Substitutions in a nanobody against a sigma-70 region 2 domain-containing protein

The surface covered by the nanobody was a largely helical face of an RNA polymerase sigma-70 region 2 domain-containing protein from the Terrabacteria group. It comprised a patch of phenylalanines and aliphatic side chains, together with charged and polar residues. Every structure was predicted and every statement about binding was inferred from those predictions, with nothing measured.

Target sequence (possibly one domain of the protein): MLDGICKSIYITKIKGIKLKAVSKKLIKKLQNRDADAFRIIFDYYSSKIYYLALKYTQNIDDSNDCVQEVFLRILNHIQDFNIQKANFGTWVYTITMNYLKVKMKCDCRRKKVYCLDNDTVYETGVSSDIHTNIQLSEIEKAVGEESYQILLLKVGLHMTFDEISRELGETPSKIKRIYYSAYEKAREYVKRGDMNEKSR

Starting nanobody: QVQLQESGGGLVQPGGSLRLSCAASGSVPNPYFPGWYRQPPGKQREWVATIFGEVVPFYADSVKGRFAISRDNAKNTVYLQMNDLKPEDTAVYYCNAYKPGKDSWGQGTQVTVSS

Folding the sequences together gives this model.
Amino acid sequence: MLDGICKSIYITKIKGIKLKAVSKKLIKKLQNRDADAFRIIFDYYSSKIYYLALKYTQNIDDSNDCVQEVFLRILNHIQDFNIQKANFGTWVYTITMNYLKVKMKCDCRRKKVYCLDNDTVYETGVSSDIHTNIQLSEIEKAVGEESYQILLLKVGLHMTFDEISRELGETPSKIKRIYYSAYEKAREYVKRGDMNEKSR
Amino acid sequence: QVQLQESGGGLVQPGGSLRLSCAASGSVPNPYFPGWYRQPPGKQREWVATIFGEVVPFYADSVKGRFAISRDNAKNTVYLQMNDLKPEDTAVYYCNAYKPGKDSWGQGTQVTVSS
Repeated sequence: MLDGICKSIYITKIKGIKLKAVSKKLIKKLQNRDADAFRIIFDYYSSKIYYLALKYTQNIDDSNDCVQEVFLRILNHIQDFNIQKANFGTWVYTITMNYLKVKMKCDCRRKKVYCLDNDTVYETGVSSDIHTNIQLSEIEKAVGEESYQILLLKVGLHMTFDEISRELGETPSKIKRIYYSAYEKAREYVKRGDMNEKSR
Repeated sequence: QVQLQESGGGLVQPGGSLRLSCAASGSVPNPYFPGWYRQPPGKQREWVATIFGEVVPFYADSVKGRFAISRDNAKNTVYLQMNDLKPEDTAVYYCNAYKPGKDSWGQGTQVTVSS
């Protein structure tokens, strides 16, 4: 149920923990086009981006395309990143979510019927199709786009409520309230969806 | 798994040019992060150039301005254009495909810069 979403994000977190955390020194090296710095940053974020993209796209090839496109955007804009005023992980996530929002809107317009017709597949790290993508999209609709964003920022990128508060321009207490409300709504939606899946 | 094959090496005089090619076959990674390394005689293998997404090259300081890396996605081939070659560029050049957790390597092609 919602545990499946949390486990998927938790698995991504565990995989990310295997890699050395990205420091401000490393980011400064990337701003100077240091190839070793790029490789280390790529190693740390590539799987995180992939699994977040997989939840949205439900497609292995689309998810790998997302990883490539996000890193191209990072490299093209790294000179504009202000290490002193912003969190790098938050910036990476913002780029990723902006790409995915555009990608999902385009896919839904081209495949309008699929978005309304699809069955759900409850799996993480498996080859996806359009059906699994719709379940993740329906969770976002159930809790709202902003609430779902806070959920993914907290669990997917390991951001503290204070970091999310600074990123979104809201108080930490408001972010906490939205997070726990979104968490409960998503939990109930997944529980209801699981019962419908089993009737098949 | 990706398989890499280099070509284009040879003997050239100082100031000359060569173009190396690396063809990828089999399971080409996506994202594909190919590059070139070289091993000079009696020295350890050293990084030369890498390209990300057809458009973002990285170069070792020793080759900046003289070498150009490029990629043809349709052919899964990466190129190293080497200009203004110097004797210190003499090495076995290896194609590399970077993937987190495991690199893939070609067999190497000899480049010799000599009068």

Residues were numbered sequentially along each chain, without an antibody numbering scheme. In the starting model, the binder's CDR1 lay against target F38, F42 and the stretch from N64 to Q68. CDR2 covered target F38, F42, F71, L72, L75 and their neighbours, CDR3 met target R39, F42 and D43, and framework W47 rested on target A35. Each trial made one substitution in the baseline, meaning the best design up to that point.

In trial 1, P31→N in CDR1 gave a poorer predicted binder. The proline had lain against target F42, V67 and Q68, whereas asparagine reached only N64, and the nanobody shifted. Binder D103 gained a salt bridge to target R39, but binder N30 and P100 lost their packing against target N64 and D43, respectively. A rigid, nonpolar ring probably suited this spot better than a flexible amide.

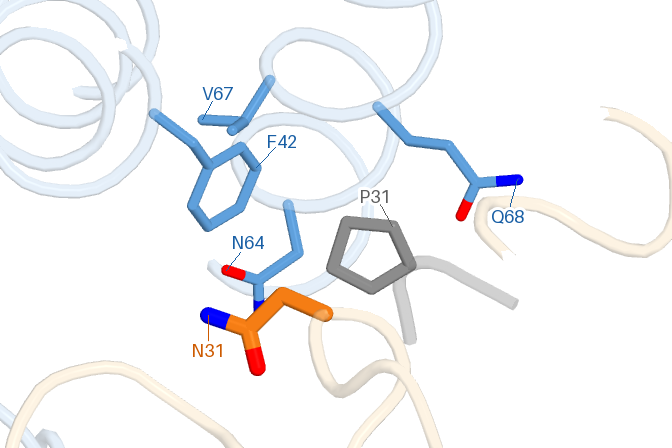
P31→N beside target F42, N64, V67 and Q68, with the old side chain in gray, the new one in orange and the target's residues in blue. In every panel, a dashed line is a polar contact in that particular model; only those that persist from model to model count as bonds in the text.

Trial 2, Y32→S in CDR1, produced an equally good predicted binder, or nearly so, and was not kept. Tyrosine had only grazed target Q68, and serine formed a backbone hydrogen bond with it. Binder N30 also engaged Q68, while binder P100 lost target D43. The tyrosine ring appeared to contribute little directly.

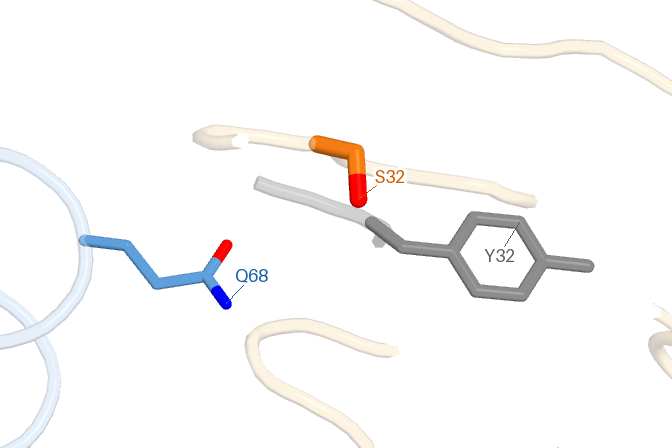
Y32→S next to target Q68.

Y98→H in CDR3, the substitution in trial 3, made the design a better predicted binder and entered the baseline. Tyrosine had contacted target R39 and D43, hydrogen bonding only to D43. Histidine hydrogen bonded to both and lay against R39 and F42, and binder D103 formed a salt bridge with R39. The compact imidazole can both donate and accept hydrogen bonds, which may have suited the neighbouring opposite charges.

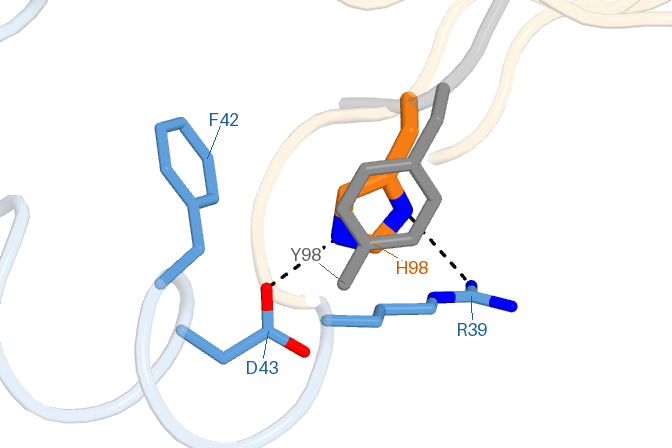
Y98→H with target R39, F42 and D43.

Trial 4 introduced F52→Y in CDR2, and the result was a poorer predicted binder. Phenylalanine had nestled among target F38, F42, Q68, F71 and L72. Tyrosine exchanged the F42 contact for one with L75 and hydrogen bonded to the backbone of Q68. That bond may not have repaid the cost of taking a hydroxyl out of water and into a mostly nonpolar site. The baseline kept F52.

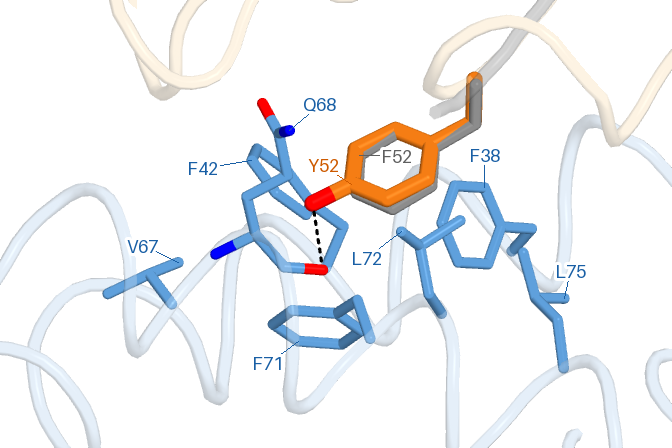
F52→Y among target F38, F42, V67, Q68, F71, L72 and L75.

With G53→T in CDR2, trial 5 yielded a comparable predicted binder, so the baseline stood. Glycine had made only glancing contact with target Q68 and L72, and threonine settled against both. However, binder N30 lost its hydrogen bond to target D65, and binder H98 lost contact with target F42. The local gain may have been offset by these losses.

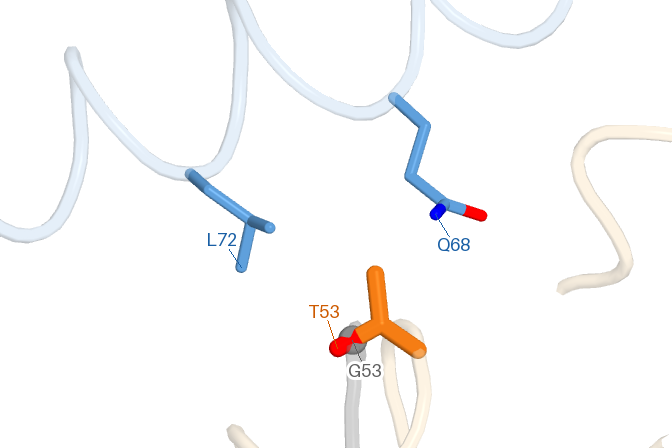
G53→T beside target Q68 and L72.

In trial 6, V56→A in CDR2 gave a better predicted binder and was carried forward with H98. Valine had rested against target L75, while alanine merely brushed R33, L72 and L75. The contacts did not explain the improvement. Removing a branched side chain might have eased crowding or strain in the loop.

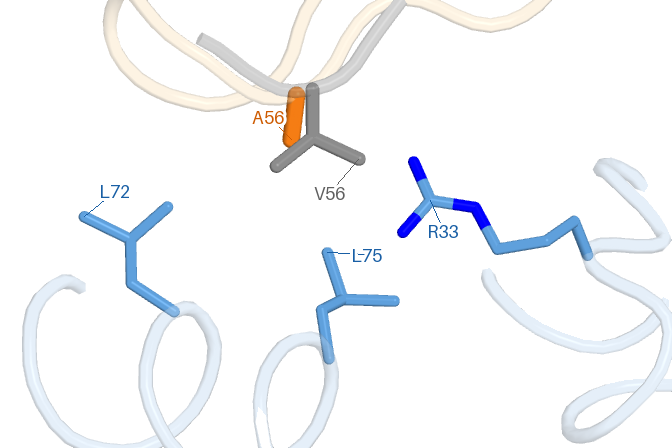
V56→A near target R33, L72 and L75.

Trial 7 applied P31→N to the updated baseline and again produced a poorer predicted binder. Proline had contacted target V67 and Q68. Asparagine kept V67, lost Q68 and hydrogen bonded to both the side chain and backbone of N64. The nanobody moved, bringing binder F33 onto target R39 and taking binder H98 off target F42. Both asparagine variants shifted, suggesting that proline helped set the loop's shape and placement in a way new hydrogen bonds could not replace.

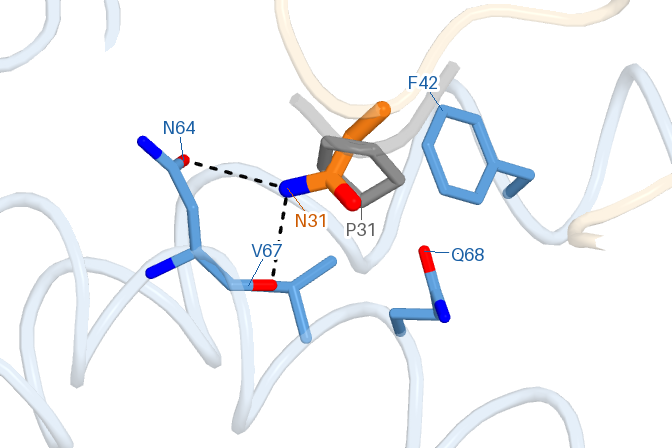
P31→N with target F42, N64, V67 and Q68.

F52→Y returned in trial 8, where it also made a poorer predicted binder. This time tyrosine retained all of the phenylalanine's partners, target F38, F42, Q68, F71 and L72, and added the hydrogen bond to the Q68 backbone. Loss of the F42 contact therefore could not account for both tyrosine results, and the hydroxyl itself was the likelier burden.

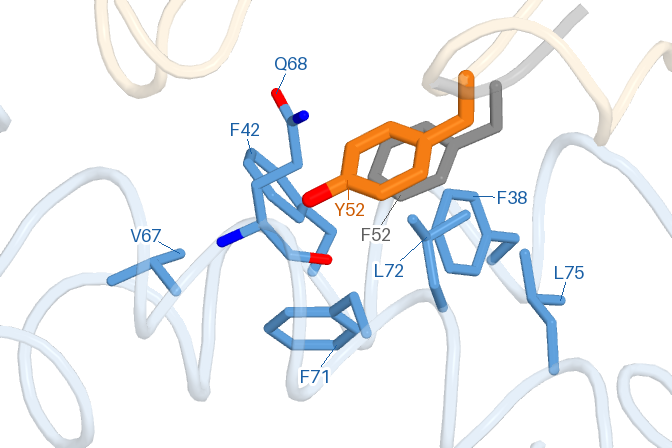
F52→Y surrounded by target F38, F42, V67, Q68, F71, L72 and L75.

Trial 9 restored the original CDR3 residue with H98→Y, giving a poorer predicted binder. Tyrosine lay against target R39, F42 and D43 and still hydrogen bonded to D43, but lacked histidine's hydrogen bond to R39. Binder F33 also lost target F42. The reversal agreed with trial 3 and supported the inference that bonding to both charged residues mattered, so H98 stayed.

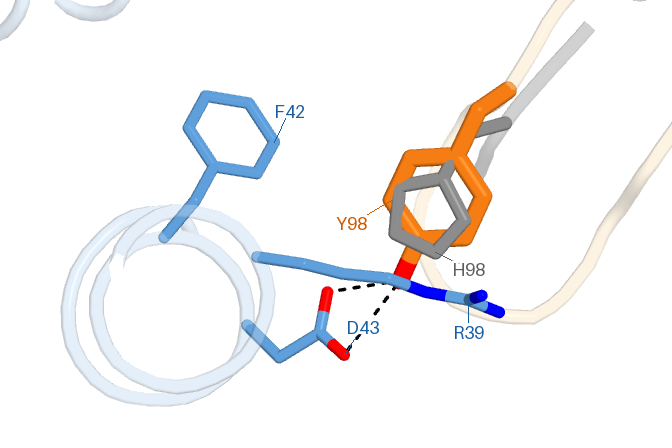
H98→Y beside target R39, F42 and D43.

Y32→L in CDR1 led to a far poorer predicted binder in trial 10. Where tyrosine had skimmed target Q68, leucine engaged F42 and the nanobody was repositioned. Binder F33 gained target R39, but binder N30 lost target N64 and D65, and binder P31 lost target V67. Since serine had been tolerated, losing the aromatic ring was an unlikely cause. More plausibly, leucine's attraction to the hydrophobic patch drew CDR1 out of place.

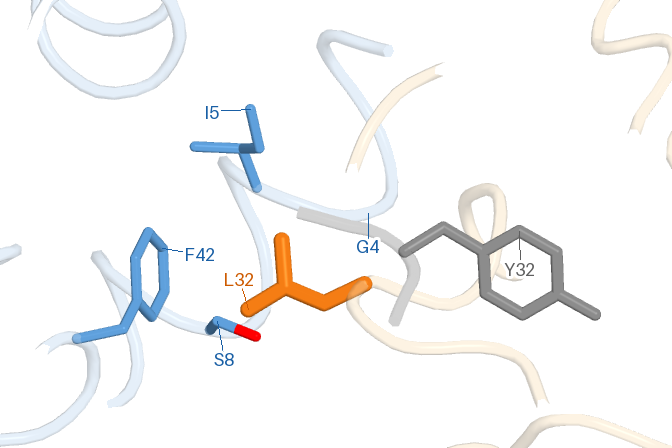
Y32→L with target G4, I5, S8 and F42, the old binder being overlaid on the new pose.

In trial 11, N30→L in CDR1 resulted in a poorer predicted binder. Asparagine had lain against target N64 and hydrogen bonded to D65, whereas leucine, unable to make that bond, found no lasting partner. The binder shifted so that its Y32 met target F42 and V67 and its F33 met target R39. Meanwhile binder P31 left target V67 and Q68, and binder H98 left target F42. A polar residue here seemed to anchor the loop.

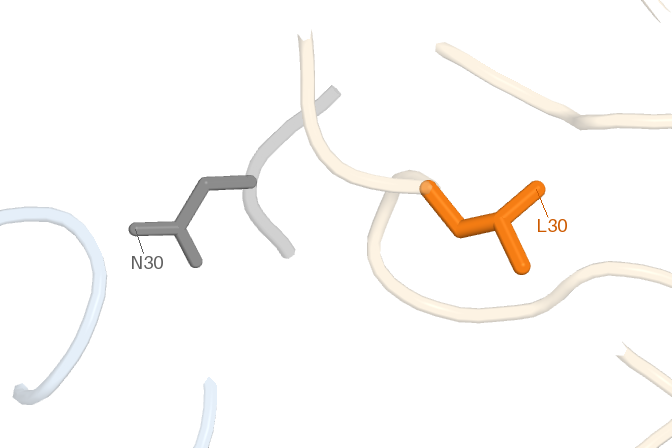
N30→L, with the old binder overlaid on the new pose and no target residue near enough to be drawn.

Trial 12 changed the same position with N30→R and gave neither a clearly better nor a clearly poorer predicted binder. Arginine kept the contact with target N64 and replaced the hydrogen bond to D65 with salt bridges to D61 and D65. Its charge complemented this acidic spot, but salt bridges compete with water and restrain a flexible side chain, which may have cancelled the gain. N30 remained in the baseline.

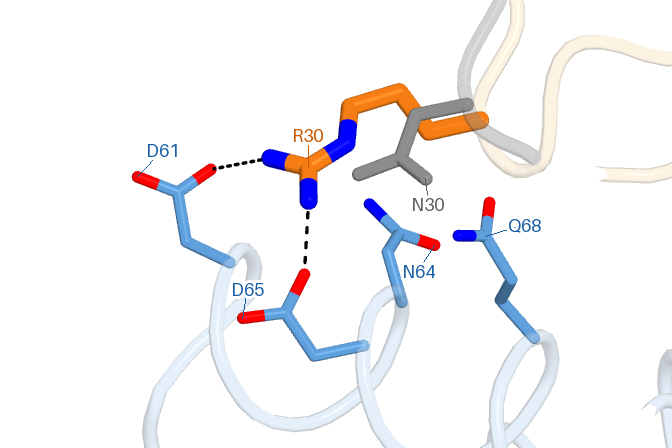
N30→R among target D61, N64, D65 and Q68.

After F58→H in CDR2, the trial 13 design was a far poorer predicted binder. Phenylalanine had spanned target R33, A35, F38 and L75, but the histidine variant could not be placed reliably, leaving no new contacts to assess. A smaller, more polar ring was presumably a weak match for this largely nonpolar surface.

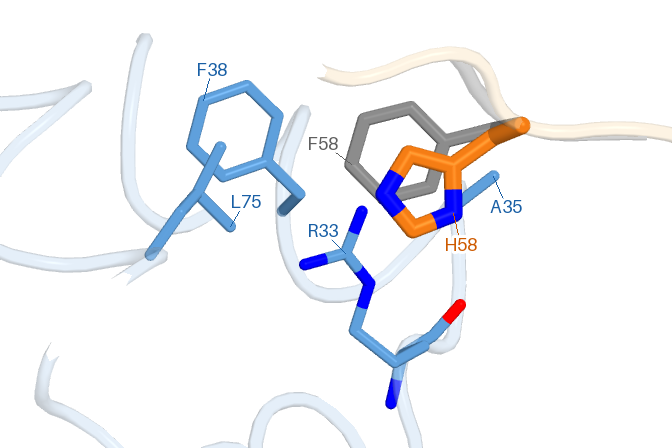
F58→H overlaid on the earlier design's pose, with target R33, A35, F38 and L75.

Trial 14, D103→P in CDR3, gave a far poorer predicted binder. Aspartate had formed a salt bridge with target R39, and proline made no consistent contact. Binder P100 lost target D43, while binder F33 picked up target R39. The missing charge was a plausible cause, although proline also constrains the backbone, and this trial could not separate the two effects.

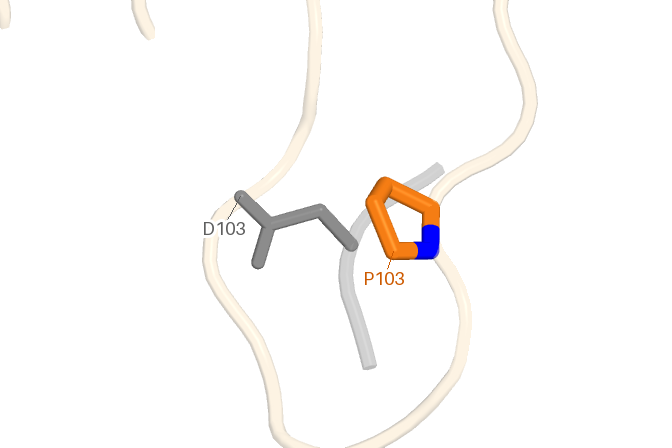
D103→P, with the old binder superimposed on the new pose and no target residue within drawing range.

A poorer predicted binder came from F58→M in CDR2 in trial 15. Methionine preserved the phenylalanine's contacts with target R33, A35 and F38 but gave up L75, which binder F52 then contacted. The setback was smaller than with histidine, suggesting that nonpolar character maintained the binding mode while a broad, rigid ring filled the site more fully.

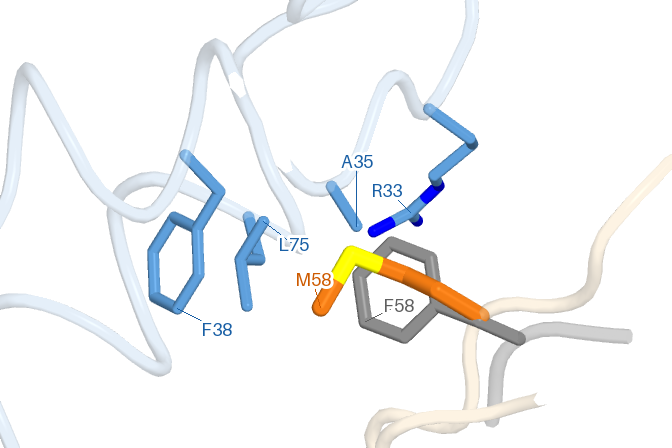
F58→M against target R33, A35, F38 and L75.

In trial 16, F52→E in CDR2 made the design a far poorer predicted binder. The ring that had contacted target F38, F42, Q68, F71 and L72 was gone, and no dependable arrangement of the complex emerged. That site offered no positive partner for a carboxylate. Together with the tyrosine results, this suggested that polarity was unwelcome there, and charge especially so.

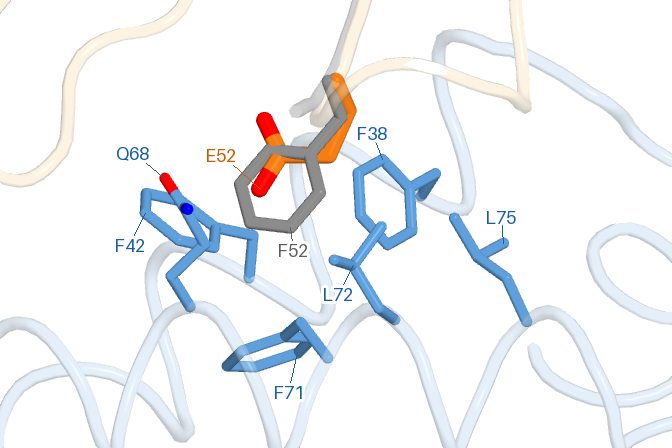
F52→E overlaid on the earlier design's pose, with target F38, F42, Q68, F71, L72 and L75.

F58→D in CDR2, tested in trial 17, produced a far poorer predicted binder. The prediction did not settle on a trustworthy placement for the variant. Although target R33 was among the phenylalanine's partners, a short, charged aspartate was probably unable to cover the others, A35, F38 and L75. This matched the preference for nonpolar bulk inferred from histidine and methionine.

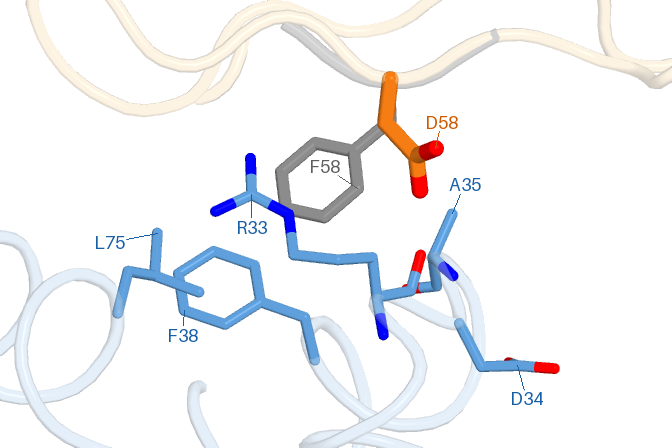
F58→D overlaid on the earlier design's pose, with target R33, D34, A35, F38 and L75.

The best design overall was the baseline set in trial 6, carrying Y98→H and V56→A. It was a far better predicted binder than the starting nanobody, although its modelled interface was only moderately confident.

Final sequence: QVQLQESGGGLVQPGGSLRLSCAASGSVPNPYFPGWYRQPPGKQREWVATIFGEVAPFYADSVKGRFAISRDNAKNTVYLQMNDLKPEDTAVYYCNAHKPGKDSWGQGTQVTVSS

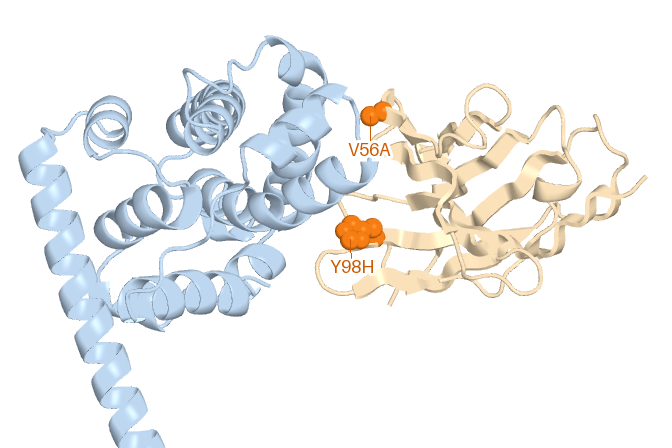
The whole final complex, with the target in pale blue, the binder in pale orange and the side chains that differ from the start as orange spheres.

Taken together, the predictions favored nonpolar aromatic rings over the target's hydrophobic patch. Binder F52 occupied the site formed by target F38, F42, Q68, F71 and L72, and binder F58 covered target R33, A35, F38 and L75. Binder F33 and W47 added contacts but were not varied. At target R39 and D43, the models preferred histidine at binder position 98, bonding to both, with D103 pairing with R39. Framework Y37, also untested, hydrogen bonded to target R39 in the final model.

In CDR1, the predictions favored proline at 31 against target V67 and Q68, and a hydrogen bond donor at 30 facing target D65, either asparagine or arginine. Alanine was preferred to valine at binder position 56, while serine at 32 and threonine at 53 were tolerated. The changes to avoid, by these predictions, were polar or charged groups at 52 and 58, methionine at 58, leucine at 30 or 32, asparagine at 31 and proline at 103. Extra hydrogen bonds did not by themselves improve predicted binding, particularly when they disturbed CDR1 or brought polarity into the hydrophobic patch.